# Shaping a nanobody against a RelE/StbE family toxin

A tyrosine stood out on a helix of the target, with hydrophobic side chains on one side of it and charged ones on the other. It belonged to a bacterial mRNA interferase toxin of the RelE/StbE family, from a type II toxin-antitoxin system. The binder was a nanobody (VHH) of 124 residues.

Target sequence: MTRVDLSPIKKELYKLPSFIILKLYRWIDGVEKDGIEEMRKIPGFHDEPLKGKRSGTRSIRLNRSYRAIYSEHSENDLEIICIEEVNKHEY

Starting binder: QVQLVESVGGLVQPGDSLRLSCAASGPTFDDYNFAWFRQVPGKEREFVSHIFSFGATLYADSVEGRFTISRDSAKRTVYLQMNTLAPEDTAAYYCAATSPDNLRRLIGGNYDSWGQGTLVTVSS

The two are predicted to dock like this:
Amino acid sequence: MTRVDLSPIKKELYKLPSFIILKLYRWIDGVEKDGIEEMRKIPGFHDEPLKGKRSGTRSIRLNRSYRAIYSEHSENDLEIICIEEVNKHEY
Amino acid sequence: QVQLVESVGGLVQPGDSLRLSCAASGPTFDDYNFAWFRQVPGKEREFVSHIFSFGATLYADSVEGRFTISRDSAKRTVYLQMNTLAPEDTAAYYCAATSPDNLRRLIGGNYDSWGQGTLVTVSS
């Protein structure tokens, strides 16, 4: 069973454009339905591991400008995907 | 905790417009998020639109540009304006509500309260 935790970004959602919020929630729905491994197969999200100070996390692209950073945790057979940040990346 | 009552739907012709309303009773209308879903018999409920308490809106791809969700605090009512209706829009439409603390799987239908549904039929 996979669950997505939005707690770290909940209070920041209002700052995001609606089309970014929609893209994020389509990804969340896919992760909880199909699991993170299936979602990583979708090329449009460009899921990749991060390095350096953010080692152990991964990013997805919501569009050319926005990325979400997430981490993975396990607890009692529950996989938790935690959305740590949603950032605007200036080209 | 929040009770939801949809307006009467209707039978319309392709290309017509129809506006659904959803009266919400409860102590804190402004704190809730609202959505519309629809269901064709024999199929799972399908996400149509969502409006956050902070005003942002989400739309399914199939309705974007044609449907508009809105909310009116004074009337404690949520609306779905449906333009350019087509036979594939025929469904039972449900209004749904959830608190700001429950933001998980909004497209997947994780809502605290649901209306009874109202039938919209677009003739073919």
């Amino acid at each position: 069973m996979t669950r997505v935790d939005l707690s770290p970004i909940k209070k920041e959602l209002y700052k995001l454009p609606s089309f970014i919020i929609l893209k994020l929630y389509r990804w969340i729905d896919g992760v909880e339905k199909d699991g993170i491994e299936e979602m990583r197969k979708i090329p449009g999200f460009h899921d990749e591991p991060l390095k350096g100070k953010r080692s152990g996390t991964r990013s997805i692209r919501l569009n050319r400008s926005y990325r979400a950073i997430y981490s993975e945790h396990s607890e009692n057979d529950l996989e938790i995907i935690c959305i740590e940040e949603v950032n605007k990346h200036e080209y | 905790q929040v009770q939801l009552v949809e307006s009467v739907g209707g039978l319309v012709q392709p290309g017509d417009s129809l506006r659904l309303s959803c009266a919400a009773s409860g102590p804190t209308f402004d704190d809730y998020n609202f959505a519309w879903f629809r269901q064709v018999p024999g199929k799972e409920r399908e996400f149509v639109s969502h409006i956050f308490s902070f005003g942002a809106t989400l739309y399914a791809d199939s309705v974007e540009g044609r449907f508009t969700i809105s909310r009116d605090s004074a009337k404690r009512t949520v609306y779905l304006q449906m333009n350019t209706l087509a036979p594939e829009d025929t469904a039972a439409y449900y209004c749904a509500a959830t608190s700001p603390d429950n933001l998980r799987r909004l497209i997947g239908g994780n809502y605290d309260s649901w209306g009874q549904g109202t039938l919209v039929t677009v003739s073919s």

Every structure here was predicted, and every outcome was computed from those structures rather than measured. Numbering is sequential along each chain and follows no antibody scheme.

In the starting model, the binder's CDR2 lay against the target's Leu13, Tyr14, Ser18, Ile21 and Leu22. CDR3 covered that tyrosine, Tyr25, and reached the target's Arg3, Lys10, Arg26, Asp29 and Glu32. Each step made one mutation in the incumbent, the best design so far, and was judged against it.

## 1. p.Leu106Ser

Leu106 in CDR3, which rested on the target's Tyr25, became serine. The mutation rendered the binder far less potent in predicted binding, and the starting design remained the incumbent. No reliable pose emerged. A small hydroxyl side chain probably could not cover the aromatic ring as leucine had.

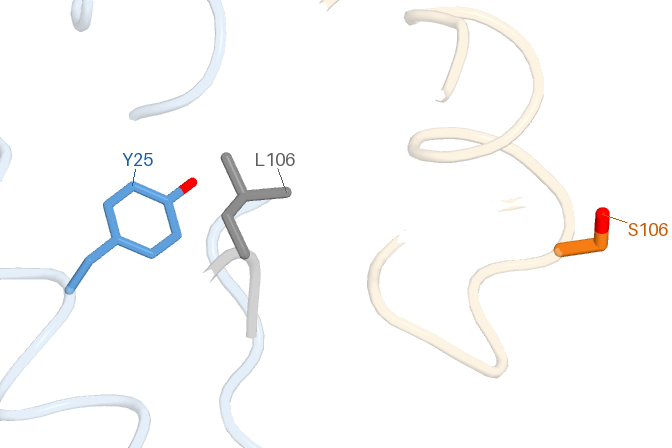
Close-up of p.Leu106Ser laid onto the earlier pose beside target Tyr25, with the old side chain gray, the new one orange and target residues blue. These views use one predicted model apiece and draw its polar contacts as dashes; some don't hold up in repeat predictions, and the text doesn't count them.

## 2. p.Asn33Asp

Asn33 in CDR1, which had no steady contact with the target, became aspartate. Predicted affinity improved, and the variant became the incumbent.

Asp33 made no steady contact either, but CDR3's contacts shifted. Backbone hydrogen bonds formed from Pro100 and Leu103 to the target's Lys10, and from Gly108 to its Asp29. Those from Asp101 to target Lys10 and from Leu103 to target Tyr25 disappeared, as did Ile107's packing on that tyrosine. The new charge may have acted indirectly, by changing how the loop settled.

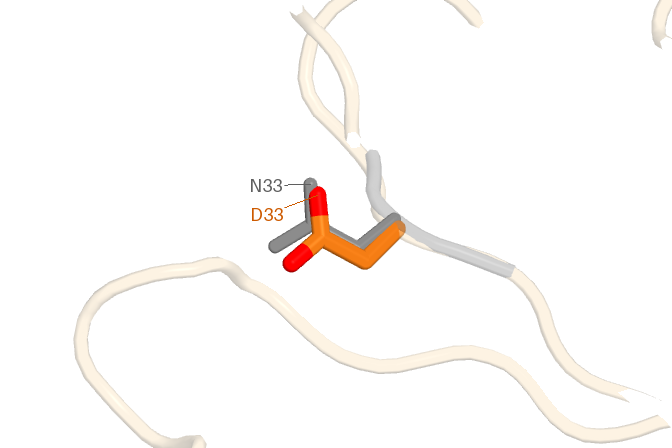
Close-up of p.Asn33Asp, with no target residue near enough to draw.

## 3. p.Leu58Val

Leu58 in CDR2, which lay against the target's Ser18, Ile21 and Leu22, became valine. With this mutation, the binder was predicted to grip the target far worse, and leucine stayed. The variant could not be placed with confidence. Valine is hydrophobic too, but it is shorter and branches nearer the backbone, so the fit probably depended on leucine's shape.

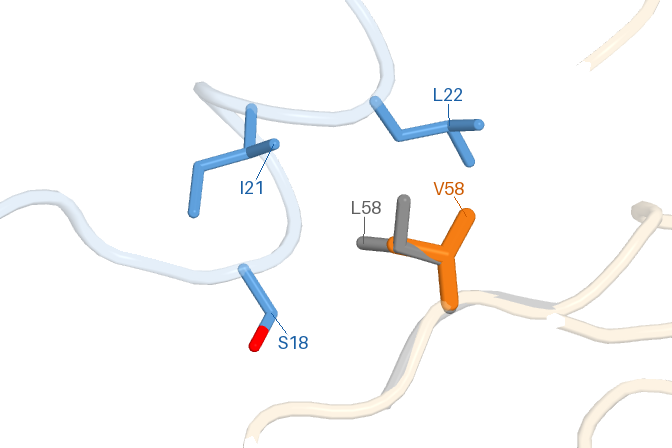
The p.Leu58Val variant laid onto the earlier pose, with target Ser18, Ile21 and Leu22.

## 4. p.Ile107Gly

Ile107 in CDR3, packed against the target's Arg26, became glycine. This seemed to hurt predicted binding badly and was dropped. Modelling gave no dependable complex. Removing the side chain presumably cost nonpolar packing, and glycine may also have loosened the loop.

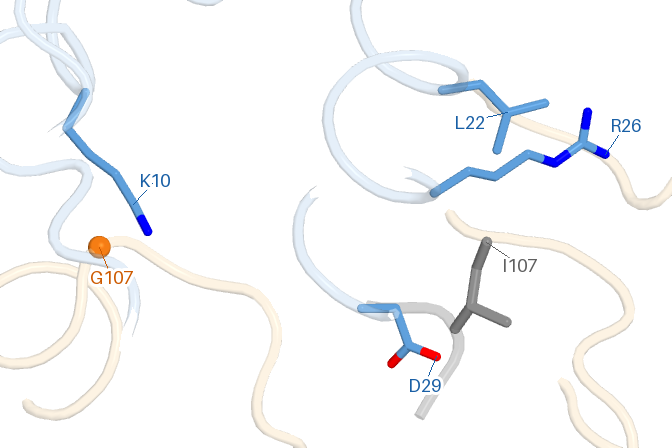
The p.Ile107Gly variant laid onto the earlier pose, with target Lys10, Leu22, Arg26 and Asp29.

## 5. p.Ala56Thr

Ala56 in CDR2, which only grazed the target's Ser18, became threonine. The variant was predicted to associate more readily than the incumbent and replaced it, carrying Asp33 along. Thr56 packed against that serine, although the binder's Thr57 lost its backbone hydrogen bond there. A modestly larger side chain seemed to fill a gap, which may have outweighed the lost bond.

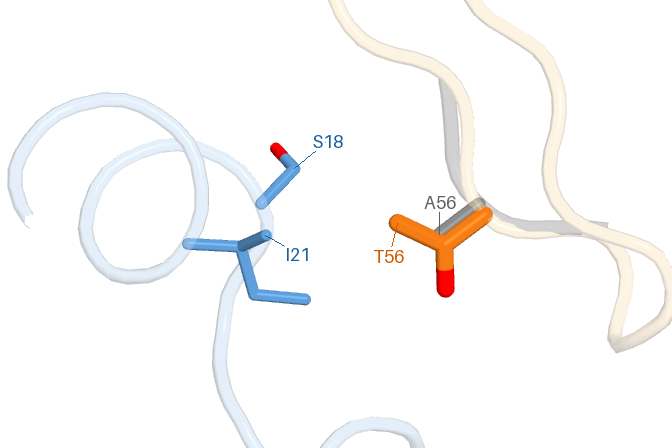
Close-up of p.Ala56Thr with target Ser18 and Ile21.

## 6. p.Thr57Ser

Thr57 in CDR2, now only brushing the target's Ser18, became serine. The mutation made the binder less potent in modelled binding, so threonine was kept. Ser57 touched the same residue just as lightly, and the contacts did not explain the decline. Threonine's branching may have helped to steady the local backbone.

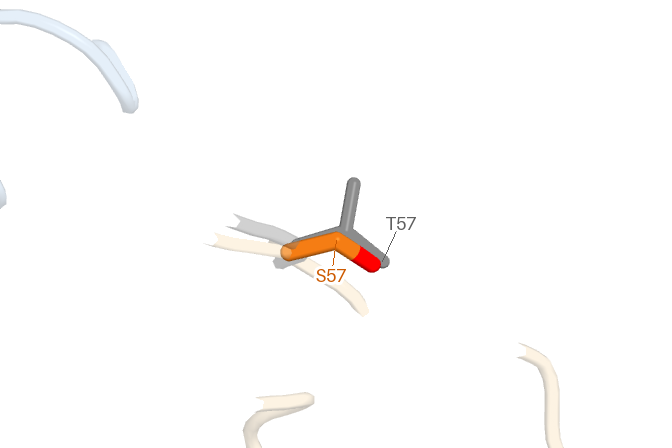
Close-up of p.Thr57Ser, with no target residue within drawing range.

## 7. p.Arg104Asp

Arg104 in CDR3 became aspartate. The arginine had formed a salt bridge with the target's Glu32 and leaned on the target's Arg3 despite their like charges. Computed affinity was severely compromised, and the incumbent stood.

Asp104 made only glancing contact with the target's Arg3 and Val4. Reversing a charge can relieve repulsion, but here the salt bridge and the packing of a long side chain were probably worth more.

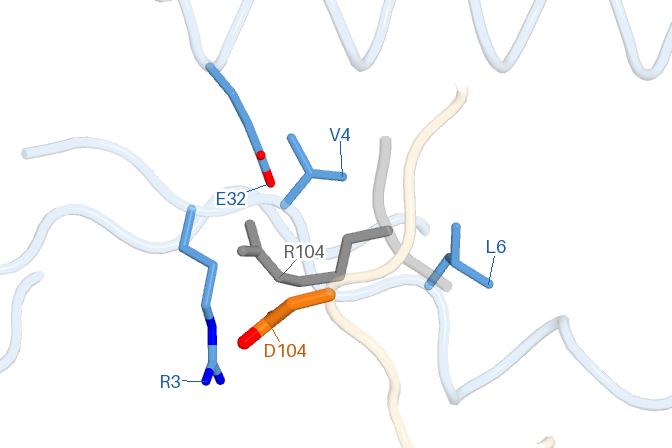
Close-up of p.Arg104Asp with target Arg3, Val4, Leu6 and Glu32.

## 8. p.Phe54Leu

Phe54 in CDR2, nestled against the target's Leu13 and Tyr14, became leucine. The binder's predicted grip was far worse, and phenylalanine stayed. No convincing pose was found. A broad, flat ring probably suited this patch in a way that a smaller aliphatic group could not.

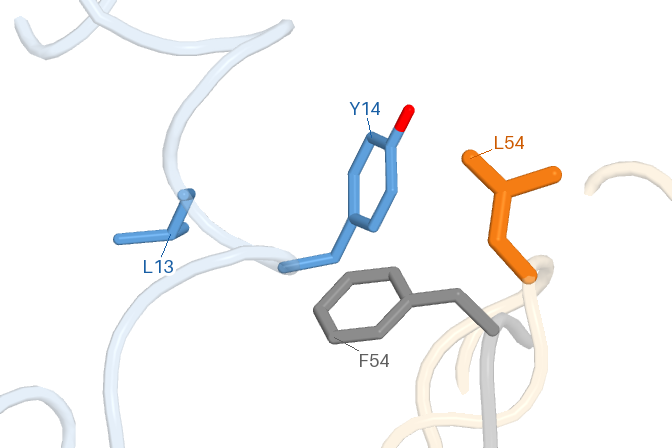
Close-up of p.Phe54Leu with target Leu13 and Tyr14.

## 9. p.Leu58Met

The binder's Leu58, which in this incumbent packed against the target's Ser18 and Ile21, became methionine. The change appeared to do great harm to predicted binding and was discarded. Met58 lay instead on the target's Leu22 and Tyr25, while the binder's Phe54 picked up target Ile21. The longer, flexible chain seemed to favor a different and poorer seating on the helix.

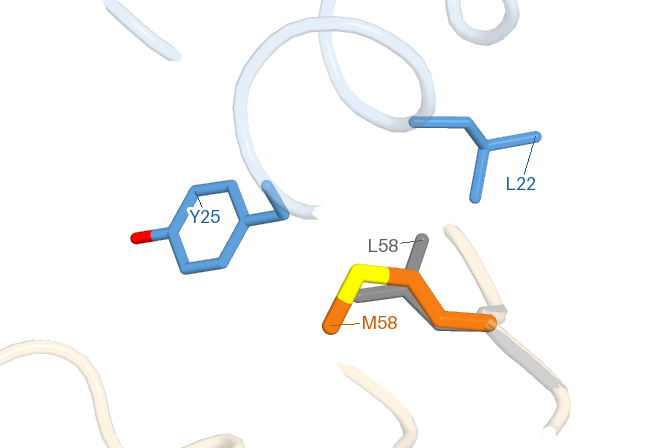
Close-up of p.Leu58Met with target Leu22 and Tyr25, the old binder laid onto the new pose.

## 10. p.Phe52Leu

Phe52 in CDR2, which covered the target's Ile21, became leucine. The variant was expected to associate far less readily than the incumbent and was set aside. Its position on the target was uncertain. The ring may have been needed both to bury the isoleucine and to support neighboring binder side chains.

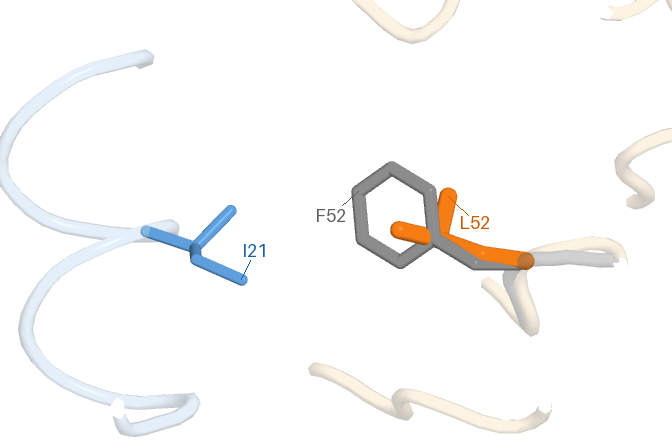
The p.Phe52Leu variant laid onto the earlier pose, with target Ile21.

## 11. p.Thr56Asn

The binder's Thr56, seated on the target's Ser18, became asparagine. This left the binder far less potent in computed binding, and threonine was retained.

Asn56 merely skimmed the target's Tyr14, Leu16 and Ile21, while the binder's Thr57 regained its backbone hydrogen bond to target Ser18. Both the alanine and asparagine designs had that bond, and both fared worse than the threonine design, suggesting that compact packing on the serine mattered more.

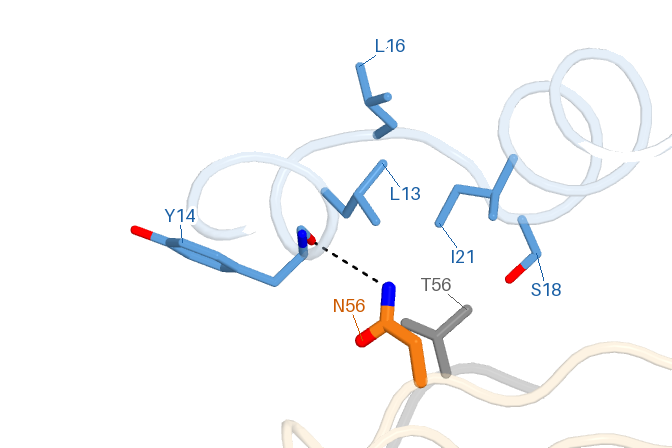
Close-up of p.Thr56Asn with target Leu13, Tyr14, Leu16, Ser18 and Ile21.

## 12. p.Ile107Pro

The binder's Ile107, by now in contact with the target's Tyr25, Arg26 and Asp29, became proline. Predicted affinity fell steeply, and isoleucine stayed. No trustworthy pose resulted. Proline restricts a backbone whereas glycine frees it, so their similar outcomes pointed to the missing isoleucine side chain, although either could also have distorted CDR3.

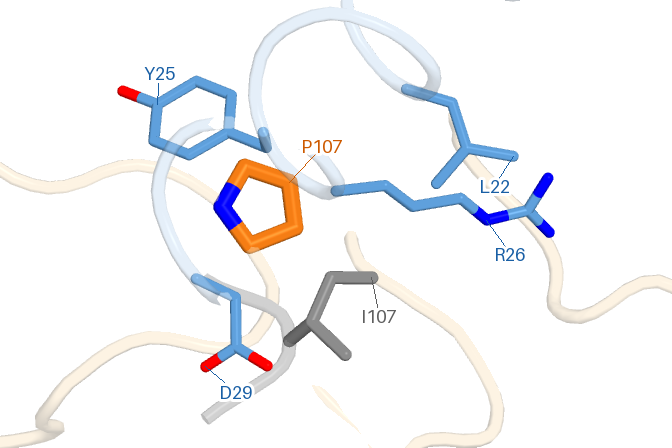
The p.Ile107Pro variant laid onto the earlier pose, with target Leu22, Tyr25, Arg26 and Asp29.

## 13. p.Leu58Phe

The binder's Leu58, still against the target's Ser18 and Ile21, became phenylalanine. With the ring in place, the binder was modelled as gripping far worse, and the incumbent held. Phe58 packed against the target's Leu22 and Arg26 instead. Shorter, longer and aromatic replacements had all fared badly, which suggested that this position selected for shape as well as hydrophobicity.

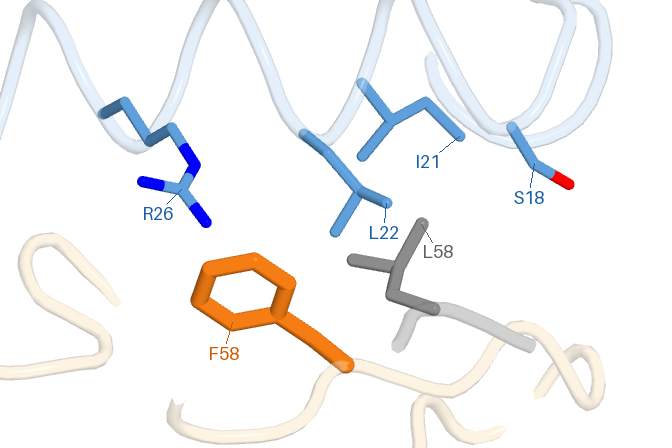
Close-up of p.Leu58Phe with target Ser18, Ile21, Leu22 and Arg26.

## 14. p.Asn102Tyr

Asn102 in CDR3, in faint contact with the target's Lys10, became tyrosine. The mutation seemed to help predicted binding, and it joined Asp33 and Thr56 in a new incumbent. Tyr102 had no consistent contact with the target, so the interface offered no direct explanation. An effect on the loop's own conformation was one possibility.

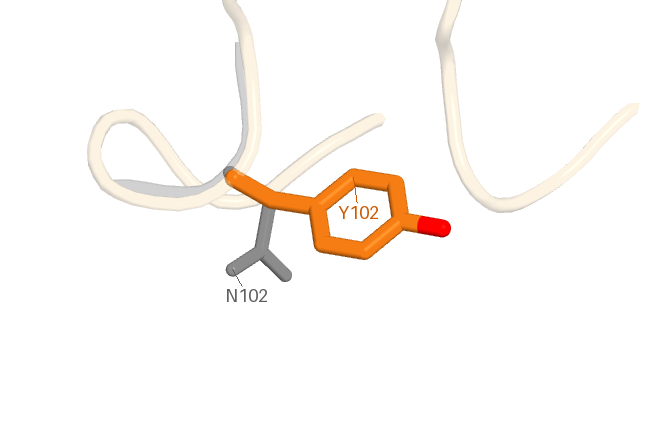
Close-up of p.Asn102Tyr, with no target residue close enough to show.

## 15. p.Leu103Phe

Leu103 in CDR3, which made a backbone hydrogen bond to the target's Lys10, became phenylalanine. The variant was predicted to associate far less readily than the incumbent and was not kept.

Phe103 lay against the target's Arg3, Val4 and Asp5, and the binder's Arg104 lost its salt bridge to target Glu32. The bulky ring probably drew the loop toward the target's N-terminal strand, gaining contacts at its neighbor's expense.

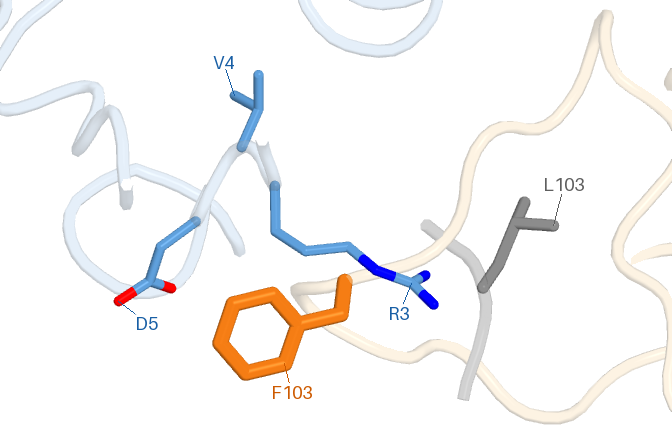
Close-up of p.Leu103Phe with target Arg3, Val4 and Asp5, the old binder laid onto the new pose.

## 16. p.Phe54Ile

The binder's Phe54, still resting on the target's Leu13 and Tyr14, became isoleucine. The mutation rendered the binder far less potent in predicted binding and was rejected. The models settled on no clear arrangement. As with leucine, a branched aliphatic chain apparently could not replace the aromatic surface.

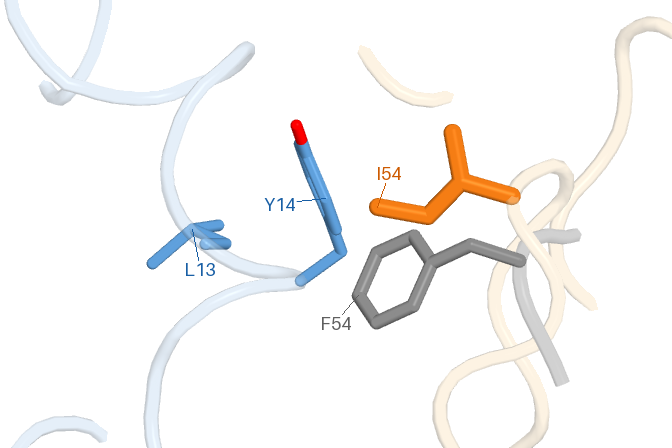
Close-up of p.Phe54Ile with target Leu13 and Tyr14.

## What this target wanted from a binder

The best design came from step 14 and carried p.Asn33Asp, p.Ala56Thr and p.Asn102Tyr. Its predicted binding was far better than the starting design's, and its interface was modelled with confidence.

Final binder: QVQLVESVGGLVQPGDSLRLSCAASGPTFDDYDFAWFRQVPGKEREFVSHIFSFGTTLYADSVEGRFTISRDSAKRTVYLQMNTLAPEDTAAYYCAATSPDYLRRLIGGNYDSWGQGTLVTVSS

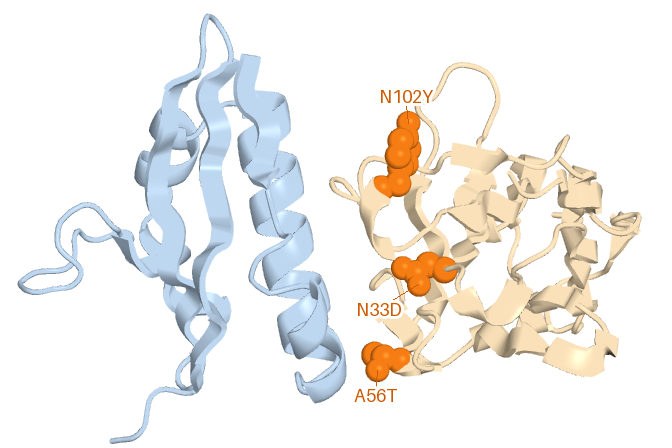
The whole final complex, with the target pale blue, the binder pale orange and the side chains changed by p.Asn33Asp, p.Ala56Thr and p.Asn102Tyr as orange spheres.

In CDR2, the predictions favored a closely fitted, mostly hydrophobic surface. Aromatic rings were preferred at 52, on the target's Ile21, and at 54, on its Leu13 and Tyr14. Leucine suited 58, across the target's Ser18, Ile21 and Leu22. Threonine did best at 56, against that serine, and was preferred to serine at 57.

In CDR3, they favored the sizeable aliphatic chains of Leu106 and Ile107 over the target's Tyr25, leucine at 103, and a long, positive Arg104 reaching the target's Glu32. Backbone hydrogen bonds tied the loop to target Lys10 and Asp29. Salt bridges also joined binder Arg105 to target Asp29 and framework Asp61 to target Arg26, although no mutation tested them.

The predictions disfavored shrinking or reshaping the well-packed hydrophobic residues, even conservatively, as well as aspartate at 104, phenylalanine at 103 and asparagine at 56. All the computed gains came at binder positions 33, 56 and 102, which had made little or no contact with the target beforehand.